# Minibinder mutants against a ChrR-like cupin domain-containing protein

Target, a ChrR-like cupin domain-containing protein: MTIRINADFSQRIVVQPSDYHWVESPMPGVQRMMLDRVGGETARATSIVRYEPFSEFSPHIHSGGEEFFVLEGVFSDEHQRYGKGSYVRNPIGSSHTPKIGKEGATIFVKLQQFDEKDTEQKVIDTQTQPWFQGLVGGLKVMPLHEFESEHVALVKWAPNTQFTAHQHWGGEEIFVLEGTFHDEHGRYPKGSWLRSPHLSRHSPFTKEEGALIYVKTGHL

Starting binder: SREEENLKIALLLAGFLASTFLNELVEDPDDYDHPYEYYISGDVIDIYIYVVKKGNAGQLEDYDYIEFSFRINFKDGSFEVSYRIFRRN

Backbone model:
């Protein structure tokens, strides 16, 4: 069965926590909030996935790559434990056996989206990585990955920070990790996901809460 | 090593920030090459990225280009960024 969810990548899309629709995965104890999807069980997919405590799985091969960020709890496999704030890239053809302990886990995950030349395996604990001052006062950046035009980073926005309108060559995808992110089109609390098409523009800013965002650019 | 890790982080940071500026400075970033050089002194890494039309990187003085200059200080996490546009005539 082929599923298409938010599959027109020329359209701006916003999904907020109030829009969430959790569905059971074929694997027991696993639910998905599907953000975009093209295909069946081996789909190109972006999802929030939550794992109930003590979930166990068969070995799993990532035929098109897996990139994830741990939002809550602890995701584990036979290699290590990945706590909240872990950024992980598992290249095409890698495998692991997930095992979820008492904490459960919730992750933001992108499946089947790797360029076959992007072969770097990566684990970053973003809670211990340095922050660097951004382009304007009030922004800090933690870079995570780069491959050709593709960039992944965390960006921390101080309260009441404005960034000028700019074009997103290759698109922009944002997941709001903390606080509230804004632009001229709306207000995006924690858990919001925004995907903006190639050459889109907006003027982002923050109010009193500031924001922490996961951002990927140049991949669309 | 720590120096190698810092360099990887610095290059990732410089690339991310440069791509943000470049998207506003040129119509199509894919038309350009981005040769770079770097210098390390203790906790400070300087990176220079030269943005030039594809095919022209070998003789920058003969062509228009943009120079991004980054200085990243790993002791306190600060950085400086600037750019200059060099035009022929």
């Amino acid at each position: 069965m082929t599923i298409r969810i938010n599959a027109d990548f020329s359209q701006r899309i916003v999904v907020q926590p109030s829009d969430y629709h959790w569905v059971e995965s074929p694997m027991p104890g696993v639910q998905r909030m599907m953000l975009d999807r093209v295909g069946g069980e081996t789909a190109r997919a972006t999802s929030i996935v939550r794992y109930e405590p003590f979930s166990e799985f068969s070995p799993h091969i990532h035929s098109g790559g897996e990139e994830f960020f741990v939002l809550e709890g602890v995701f584990s496999d036979e290699h290590q434990r990945y706590g909240k704030g872990s950024y992980v890239r598992n290249p095409i053809g890698s495998s692991h056996t997930p095992k979820i302990g008492k904490e459960g886990a919730t992750i933001f995950v992108k499946l089947q989206q790797f360029d076959e030349k992007d072969t770097e395996q990566k684990v970053i604990d973003t809670q211990t990585q340095p922050w660097f001052q951004g382009l304007v006062g009030g922004l800090k950046v933690m870079p995570l990955h780069e491959f050709e035009s593709e960039h992944v980073a965390l960006v921390k926005w101080a309260p009441n920070t404005q960034f000028t309108a700019h074009q997103h060559w290759g698109g922009e995808e944002i997941f709001v990790l903390e606080g509230t992110f804004h632009d001229e089109h709306g207000r995006y609390p924690k858990g919001s996901w925004l995907r903006s098409p190639h050459l889109s523009r907006h003027s982002p800013f923050t109010k009193e809460e500031g924001a922490l965002i996961y951002v990927k650019t140049g991949h669309l | 090593s720590r120096e190698e890790e810092n360099l990887k982080i610095a290059l990732l940071l410089a690339g991310f920030l440069a791509s943000t500026f470049l998207n506003e400075l040129v119509e199509d970033p894919d038309d350009y090459d981005h040769p770079y050089e770097y210098y390390i002194s203790g906790d400070v890494i300087d990176i220079y990225i030269y943005v030039v039309k594809k095919g022209n990187a070998g003789q920058l003085e003969d062509y228009d280009y943009i120079e991004f200059s980054f200085r990243i200080n790993f002791k306190d996490g600060s950085f400086e960024v600037s750019y200059r546009i060099f035009r022929r005539n």

All structures here are computational predictions, and each outcome is calculated from the modelled interface rather than measured.

## Mutant 1: I9Y and L12E

With I9Y and L12E, predicted binding drops. Both positions lie in the binder's first helix, where I9 rests on target F132 and L12 on target P143, H145 and E146. The mutant cannot be placed reliably, so its contacts are unknown. Glutamate may be repelled by target E146, but neither mutation is tested alone.

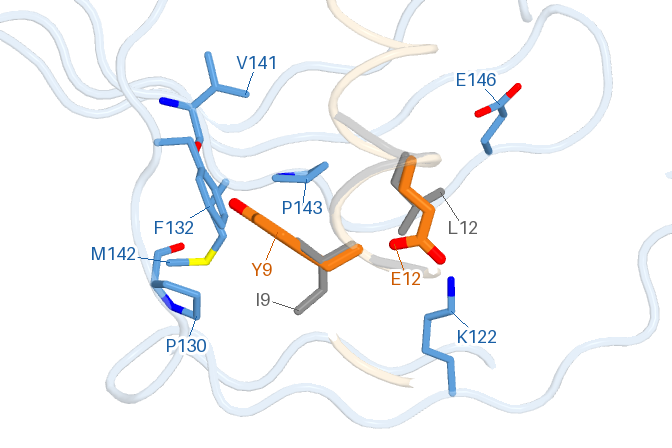
I9Y and L12E laid onto the earlier pose near target F132, P143 and E146, with old side chains gray, new ones orange and target residues blue. Throughout, dashed lines are the polar contacts of just the one model drawn; the text follows the consensus of the predictions, so the two can differ.

## Mutant 2: E24T

If the binder takes on E24T, its engagement with the target is expected to hold steady. Helical E24 contacts target H166, hydrogen-bonds to the Q167 backbone and forms a salt bridge with R201. Threonine only grazes H166, but a new hydrogen bond from binder N23 to the target W169 backbone may compensate. The starting design remains the running best.

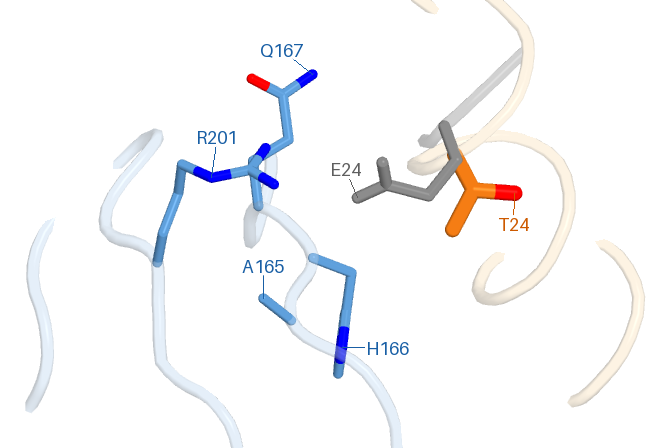
E24T beside target H166, Q167 and R201.

## Mutant 3: L13F and E27F

Versus the running best, the L13F/E27F mutant is predicted to be the weaker binder. Helical L13 sits against target F132 and V141, while loop residue E27 just brushes target W169. No dependable pose emerges, so contacts cannot tell which phenylalanine is responsible.

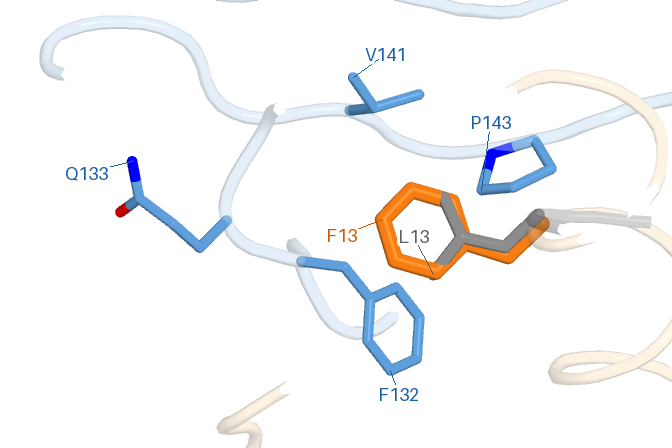
L13F near target F132, V141 and P143.

## Mutant 4: G77L

Our model suggests that G77L greatly enhances recognition of the target. G77, in the binder's fourth strand, makes a backbone hydrogen bond with target Q133. Leucine keeps it and adds packing against target P130 and F132. Covering these nonpolar rings plausibly drives the gain in this background.

Nearby, binder F79 gains contact with target F132 and a backbone bond to Q133. Target L135 trades binder L17, T20 and F21 for E80. G77L is carried forward.

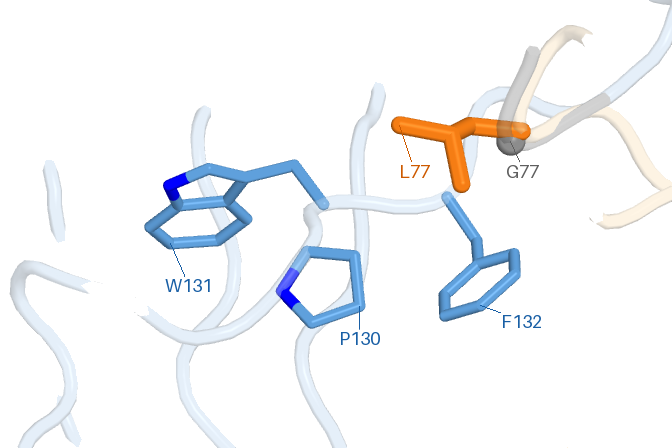
G77L beside target P130, W131 and F132.

## Mutant 5: F79T

Given F79T, computed binding stays about level. In the fourth strand, F79 lies along target F132, Q133 and G134, with backbone bonds to Q133 and L135. Threonine only skims F132 and Q133. The helix may make up the difference, as binder L17 and T20 regain target L135 and binder L12 reaches target L144. The running best keeps F79.

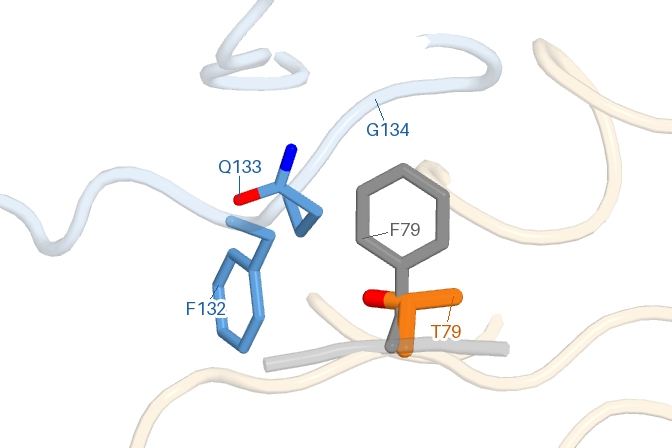
F79T alongside target F132, Q133 and G134.

## Mutant 6: L13F and F79Y

If the binder takes on L13F and F79Y, its engagement is expected to be severely impaired. F13 retains target F132 and V141 but loses P143. Y79 hydrogen-bonds to the backbone of target Q133 and G134 but leaves F132. Binder F16 also loses target V155 and V215, and binder L77 its backbone bond to Q133. The larger side chains may unseat their neighbours, though their separate effects are unresolved.

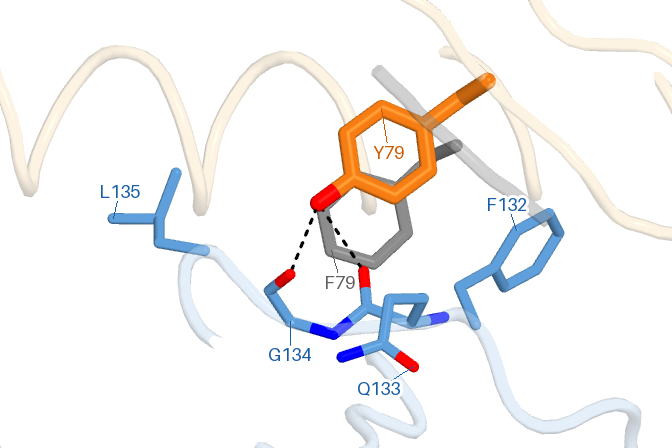
F79Y near target F132, Q133, G134 and L135.

## Mutant 7: F16Y and F79G

Against the running best, F16Y/F79G is modelled as a far weaker binder. Helical F16 occupies a mostly nonpolar patch formed by target V141, H151, A153, V155 and V215. Tyrosine brings a hydroxyl there, while glycine strips away the ring that meets target F132 and may loosen the strand. With no trustworthy pose, both explanations are conjecture.

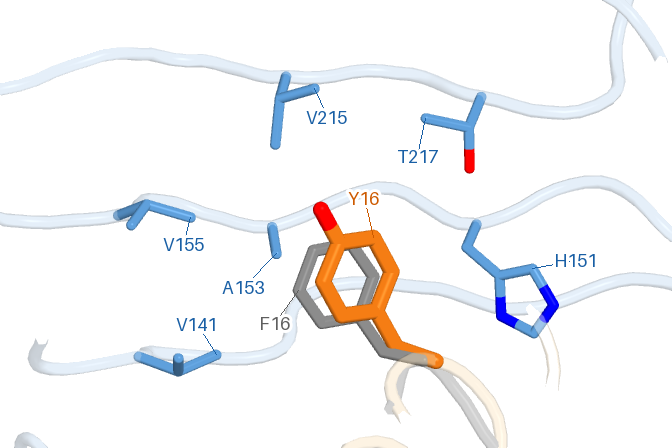
F16Y laid onto the earlier pose among target V141, H151, A153, V155 and V215.

## Mutant 8: E80V

The model suggests that E80V has little effect on recognition. Glutamate and valine at this fourth-strand position both lean on target L135, so the contact apparently does not depend on charge. The mutation is not kept.

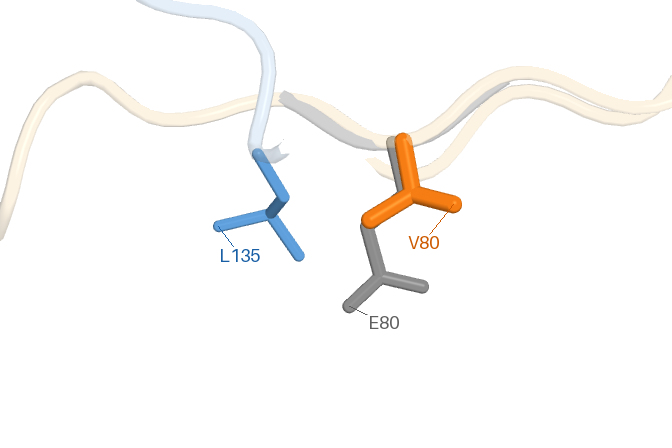
E80V next to target L135.

## Mutant 9: L12Y

With L12Y, predicted binding falls sharply. Tyrosine keeps target P143 and E146 but loses H145, and the pose shifts. Binder S19 leaves target H151, binder L77 leaves target P130, and binder E24 loses its bond to target Q167. New contacts, including binder F21 with target F163, do not compensate. The ring seems too bulky for leucine's place.

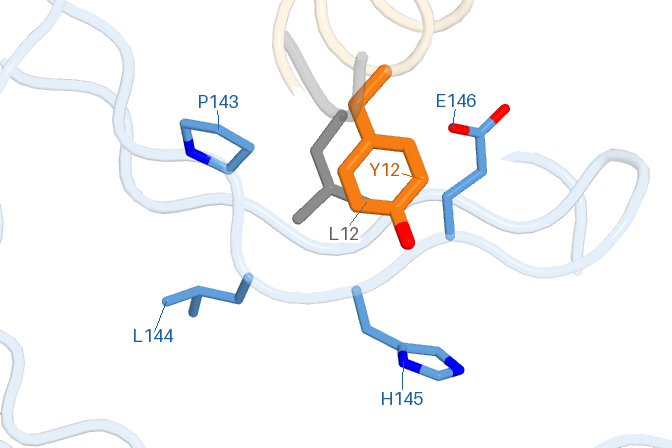
L12Y beside target P143, L144, H145 and E146.

## Mutant 10: I9F

If the binder carries I9F, its engagement is predicted to suffer. Isoleucine rests against target F132, whereas phenylalanine gives up that contact and only grazes target Q129 and P143. A compact aliphatic side chain appears to fit this turn of the helix better.

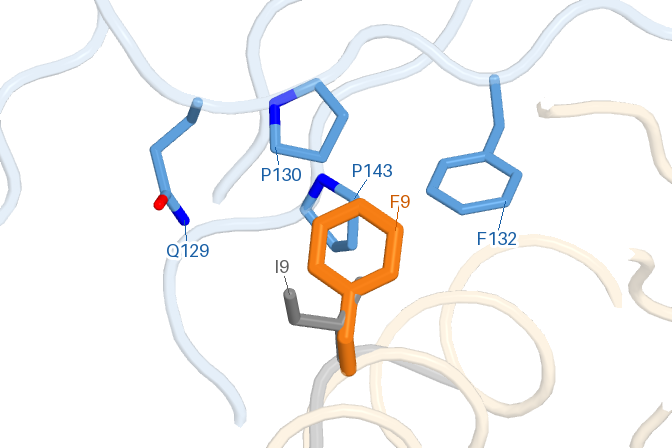
I9F near target Q129, F132 and P143.

## Mutant 11: E24F and D28M

Compared with the running best, E24F/D28M is predicted to bind about equally well. F24 exchanges the polar links to target Q167 and R201 for packing against F163 and T164, while retaining H166, which may be an even trade. In the binder loop, D28 lightly touches target W169 and M28 finds no lasting partner. Binder N23 and P29 also lose W169. Neither mutation is kept.

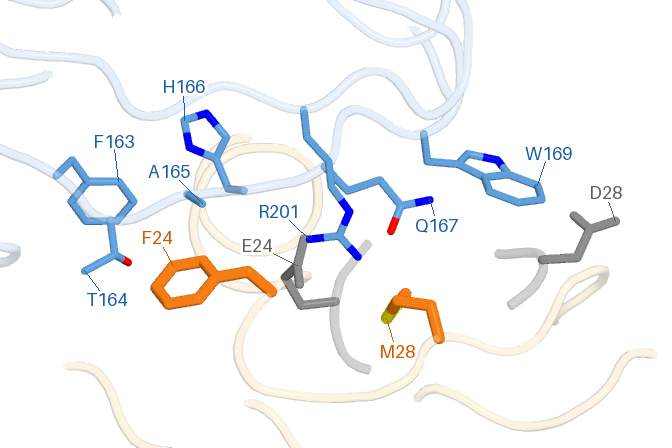
E24F and D28M with target F163, T164, H166, W169 and R201.

## Mutant 12: T20I and D30R

Our model indicates that T20I with D30R enhances recognition. Helical T20 has no consistent target contact in the running best, while isoleucine reaches target L135 and H166. Loop residue 30 meets target W169 as either aspartate or arginine. Binder I9, L12 and L17 gain target P130, L144 and L135, respectively, although binder F16 loses V155 and V215 and binder F79 loses F132.

Added nonpolar packing at position 20 is a plausible cause, but arginine could also contribute against the tryptophan ring. Both mutations are carried forward.

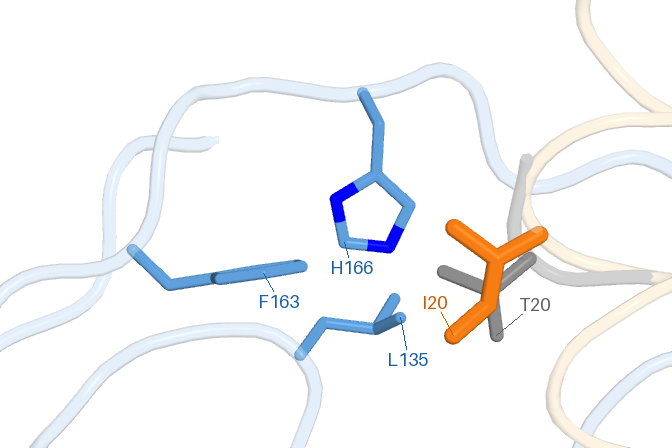
T20I beside target L135, F163 and H166.

## Mutant 13: F16D and F74N

Given F16D and F74N, computed binding drops steeply. Binder F16 contacts target V141, H151 and A153, and loop residue F74 contacts target F132. The mutant has no reliable placement. Replacing both rings with polar groups probably costs hydrophobic packing, and burying aspartate would be unfavorable, but the effects cannot be separated.

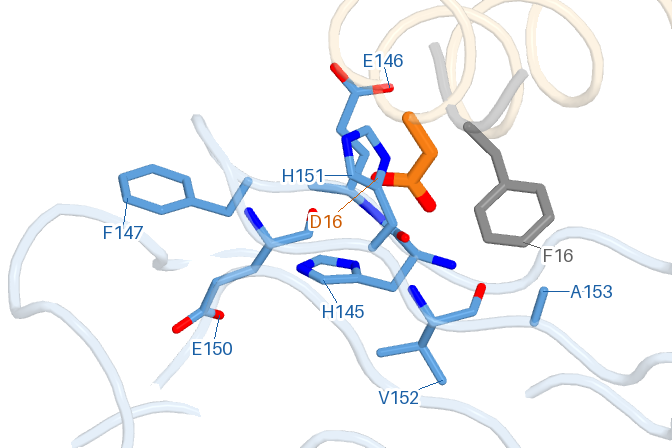
F16D laid onto the earlier pose near target H145, H151 and A153.

## Mutant 14: L77G and F79T

If the binder takes on L77G and F79T, its engagement is expected to improve. Returning to glycine removes packing against target P130, W131 and F132 but preserves the backbone bond to Q133. Where F79 lies against target Q133, G134 and L135, threonine contacts F132 and hydrogen-bonds to the Q133 backbone. Binder F16 recovers target V155 and V215, and binder I20 adds target F163.

A slimmer strand may let the helix settle more closely. Context seems to matter, since in earlier backgrounds leucine helps greatly and F79T alone is neutral. Both mutations enter the running best.

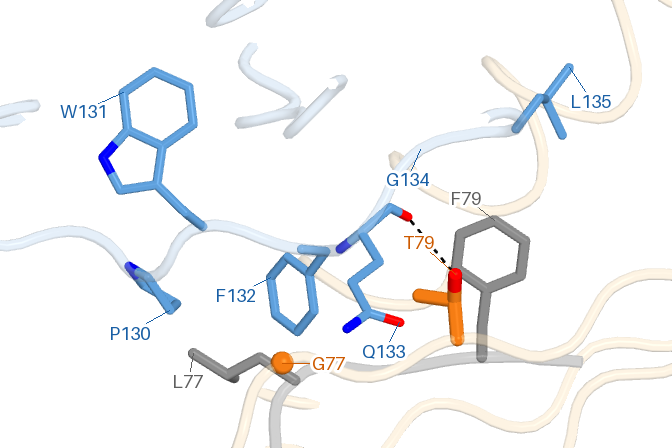
L77G and F79T along target P130 through L135.

## Mutant 15: S19L and R30M

Versus the running best, S19L/R30M is predicted to be much the weaker binder. Helical S19 sits against target H151, and loop residue R30 against target W169. Leucine may crowd the histidine, and methionine removes a charge beside the tryptophan, but the pose is too uncertain to support either reading.

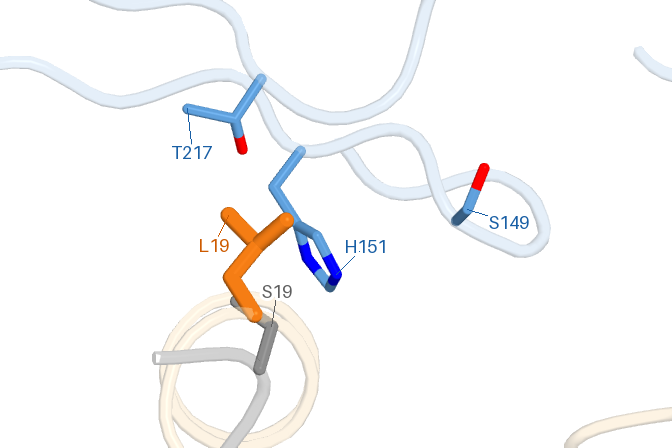
S19L laid onto the earlier pose near target S149, H151 and T217.

## Mutant 16: L12I

The model suggests that L12I leaves recognition essentially unchanged. Isoleucine matches leucine's contacts with target P143, L144, H145 and E146, consistent with their similar size and chemistry. Binder V81 loses target L135 at no evident cost. The running best keeps L12.

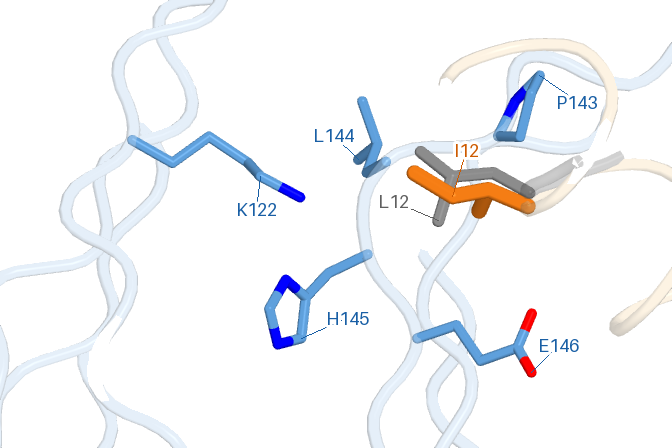
L12I beside target P143, L144, H145 and E146.

## Mutant 17: F16Y and I20F

With F16Y and I20F, predicted binding stays roughly level. Y16 retains target V141, H151, A153 and V155 but loses V215, while F20 keeps isoleucine's target partners L135, F163 and H166. Tyrosine is therefore tolerated here, which suggests that the large drop in mutant 7 involves F79G or the different background. Neither mutation is kept.

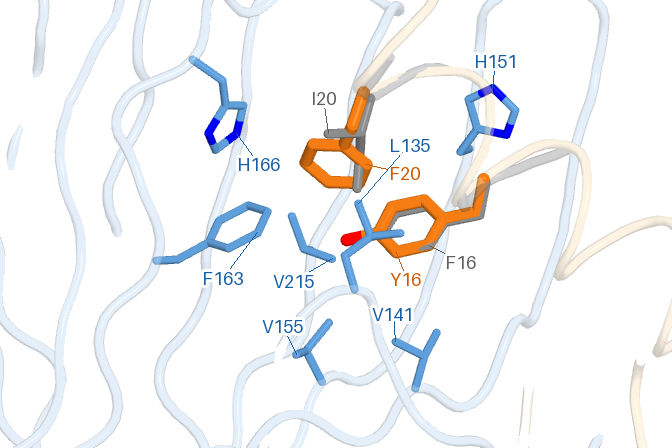
F16Y and I20F among target L135, V141, H151, F163 and H166.

## The overall best design

Mutant 14 is the overall best: SREEENLKIALLLAGFLASIFLNELVEDPRDYDHPYEYYISGDVIDIYIYVVKKGNAGQLEDYDYIEFSFRINFKDGSTEVSYRIFRRN

It differs from the start by T20I, D30R and F79T, and is predicted to bind far better, with a confidently modelled interface.

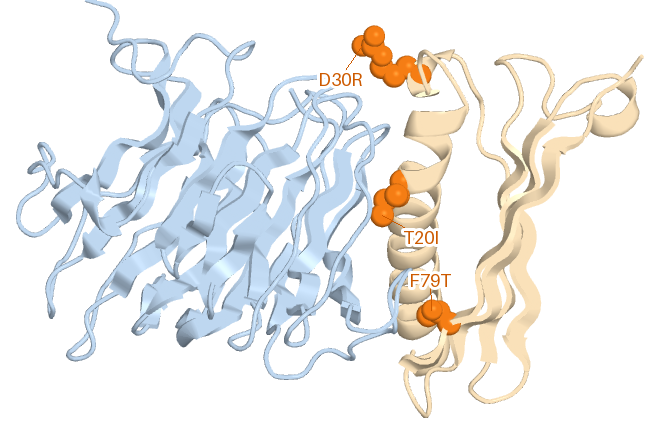
The whole final complex, with the target pale blue, the binder pale orange and the side chains of T20I, D30R and F79T as orange spheres.

## What this target wants from a binder

The predictions favor a helix with a closely fitted nonpolar face. Binder I9 and L13 cover target F132, and leucine or isoleucine at 12 meets target P143 through E146. An aromatic ring at 16 suits the patch around target V141, A153 and V155. A hydrophobic residue at 20 spans target L135, F163 and H166, although the gain with isoleucine is seen only together with R30, which lies on target W169. Binder positions 24 and 80 are more permissive.

Along the fourth strand, the predictions favor hydrogen bonds to the target Q133 backbone and packing against F132. Binder positions 77 and 79 are best chosen together: leucine at 77 helps beside F79, yet glycine with threonine does better once I20 and R30 are present.

The predictions disfavor phenylalanine at binder position 9 and tyrosine at 12. With less certainty, because the evidence comes from paired mutations, they also argue against acidic residues at 12 or 16, phenylalanine at 13, leucine at 19 and glycine or tyrosine at 79.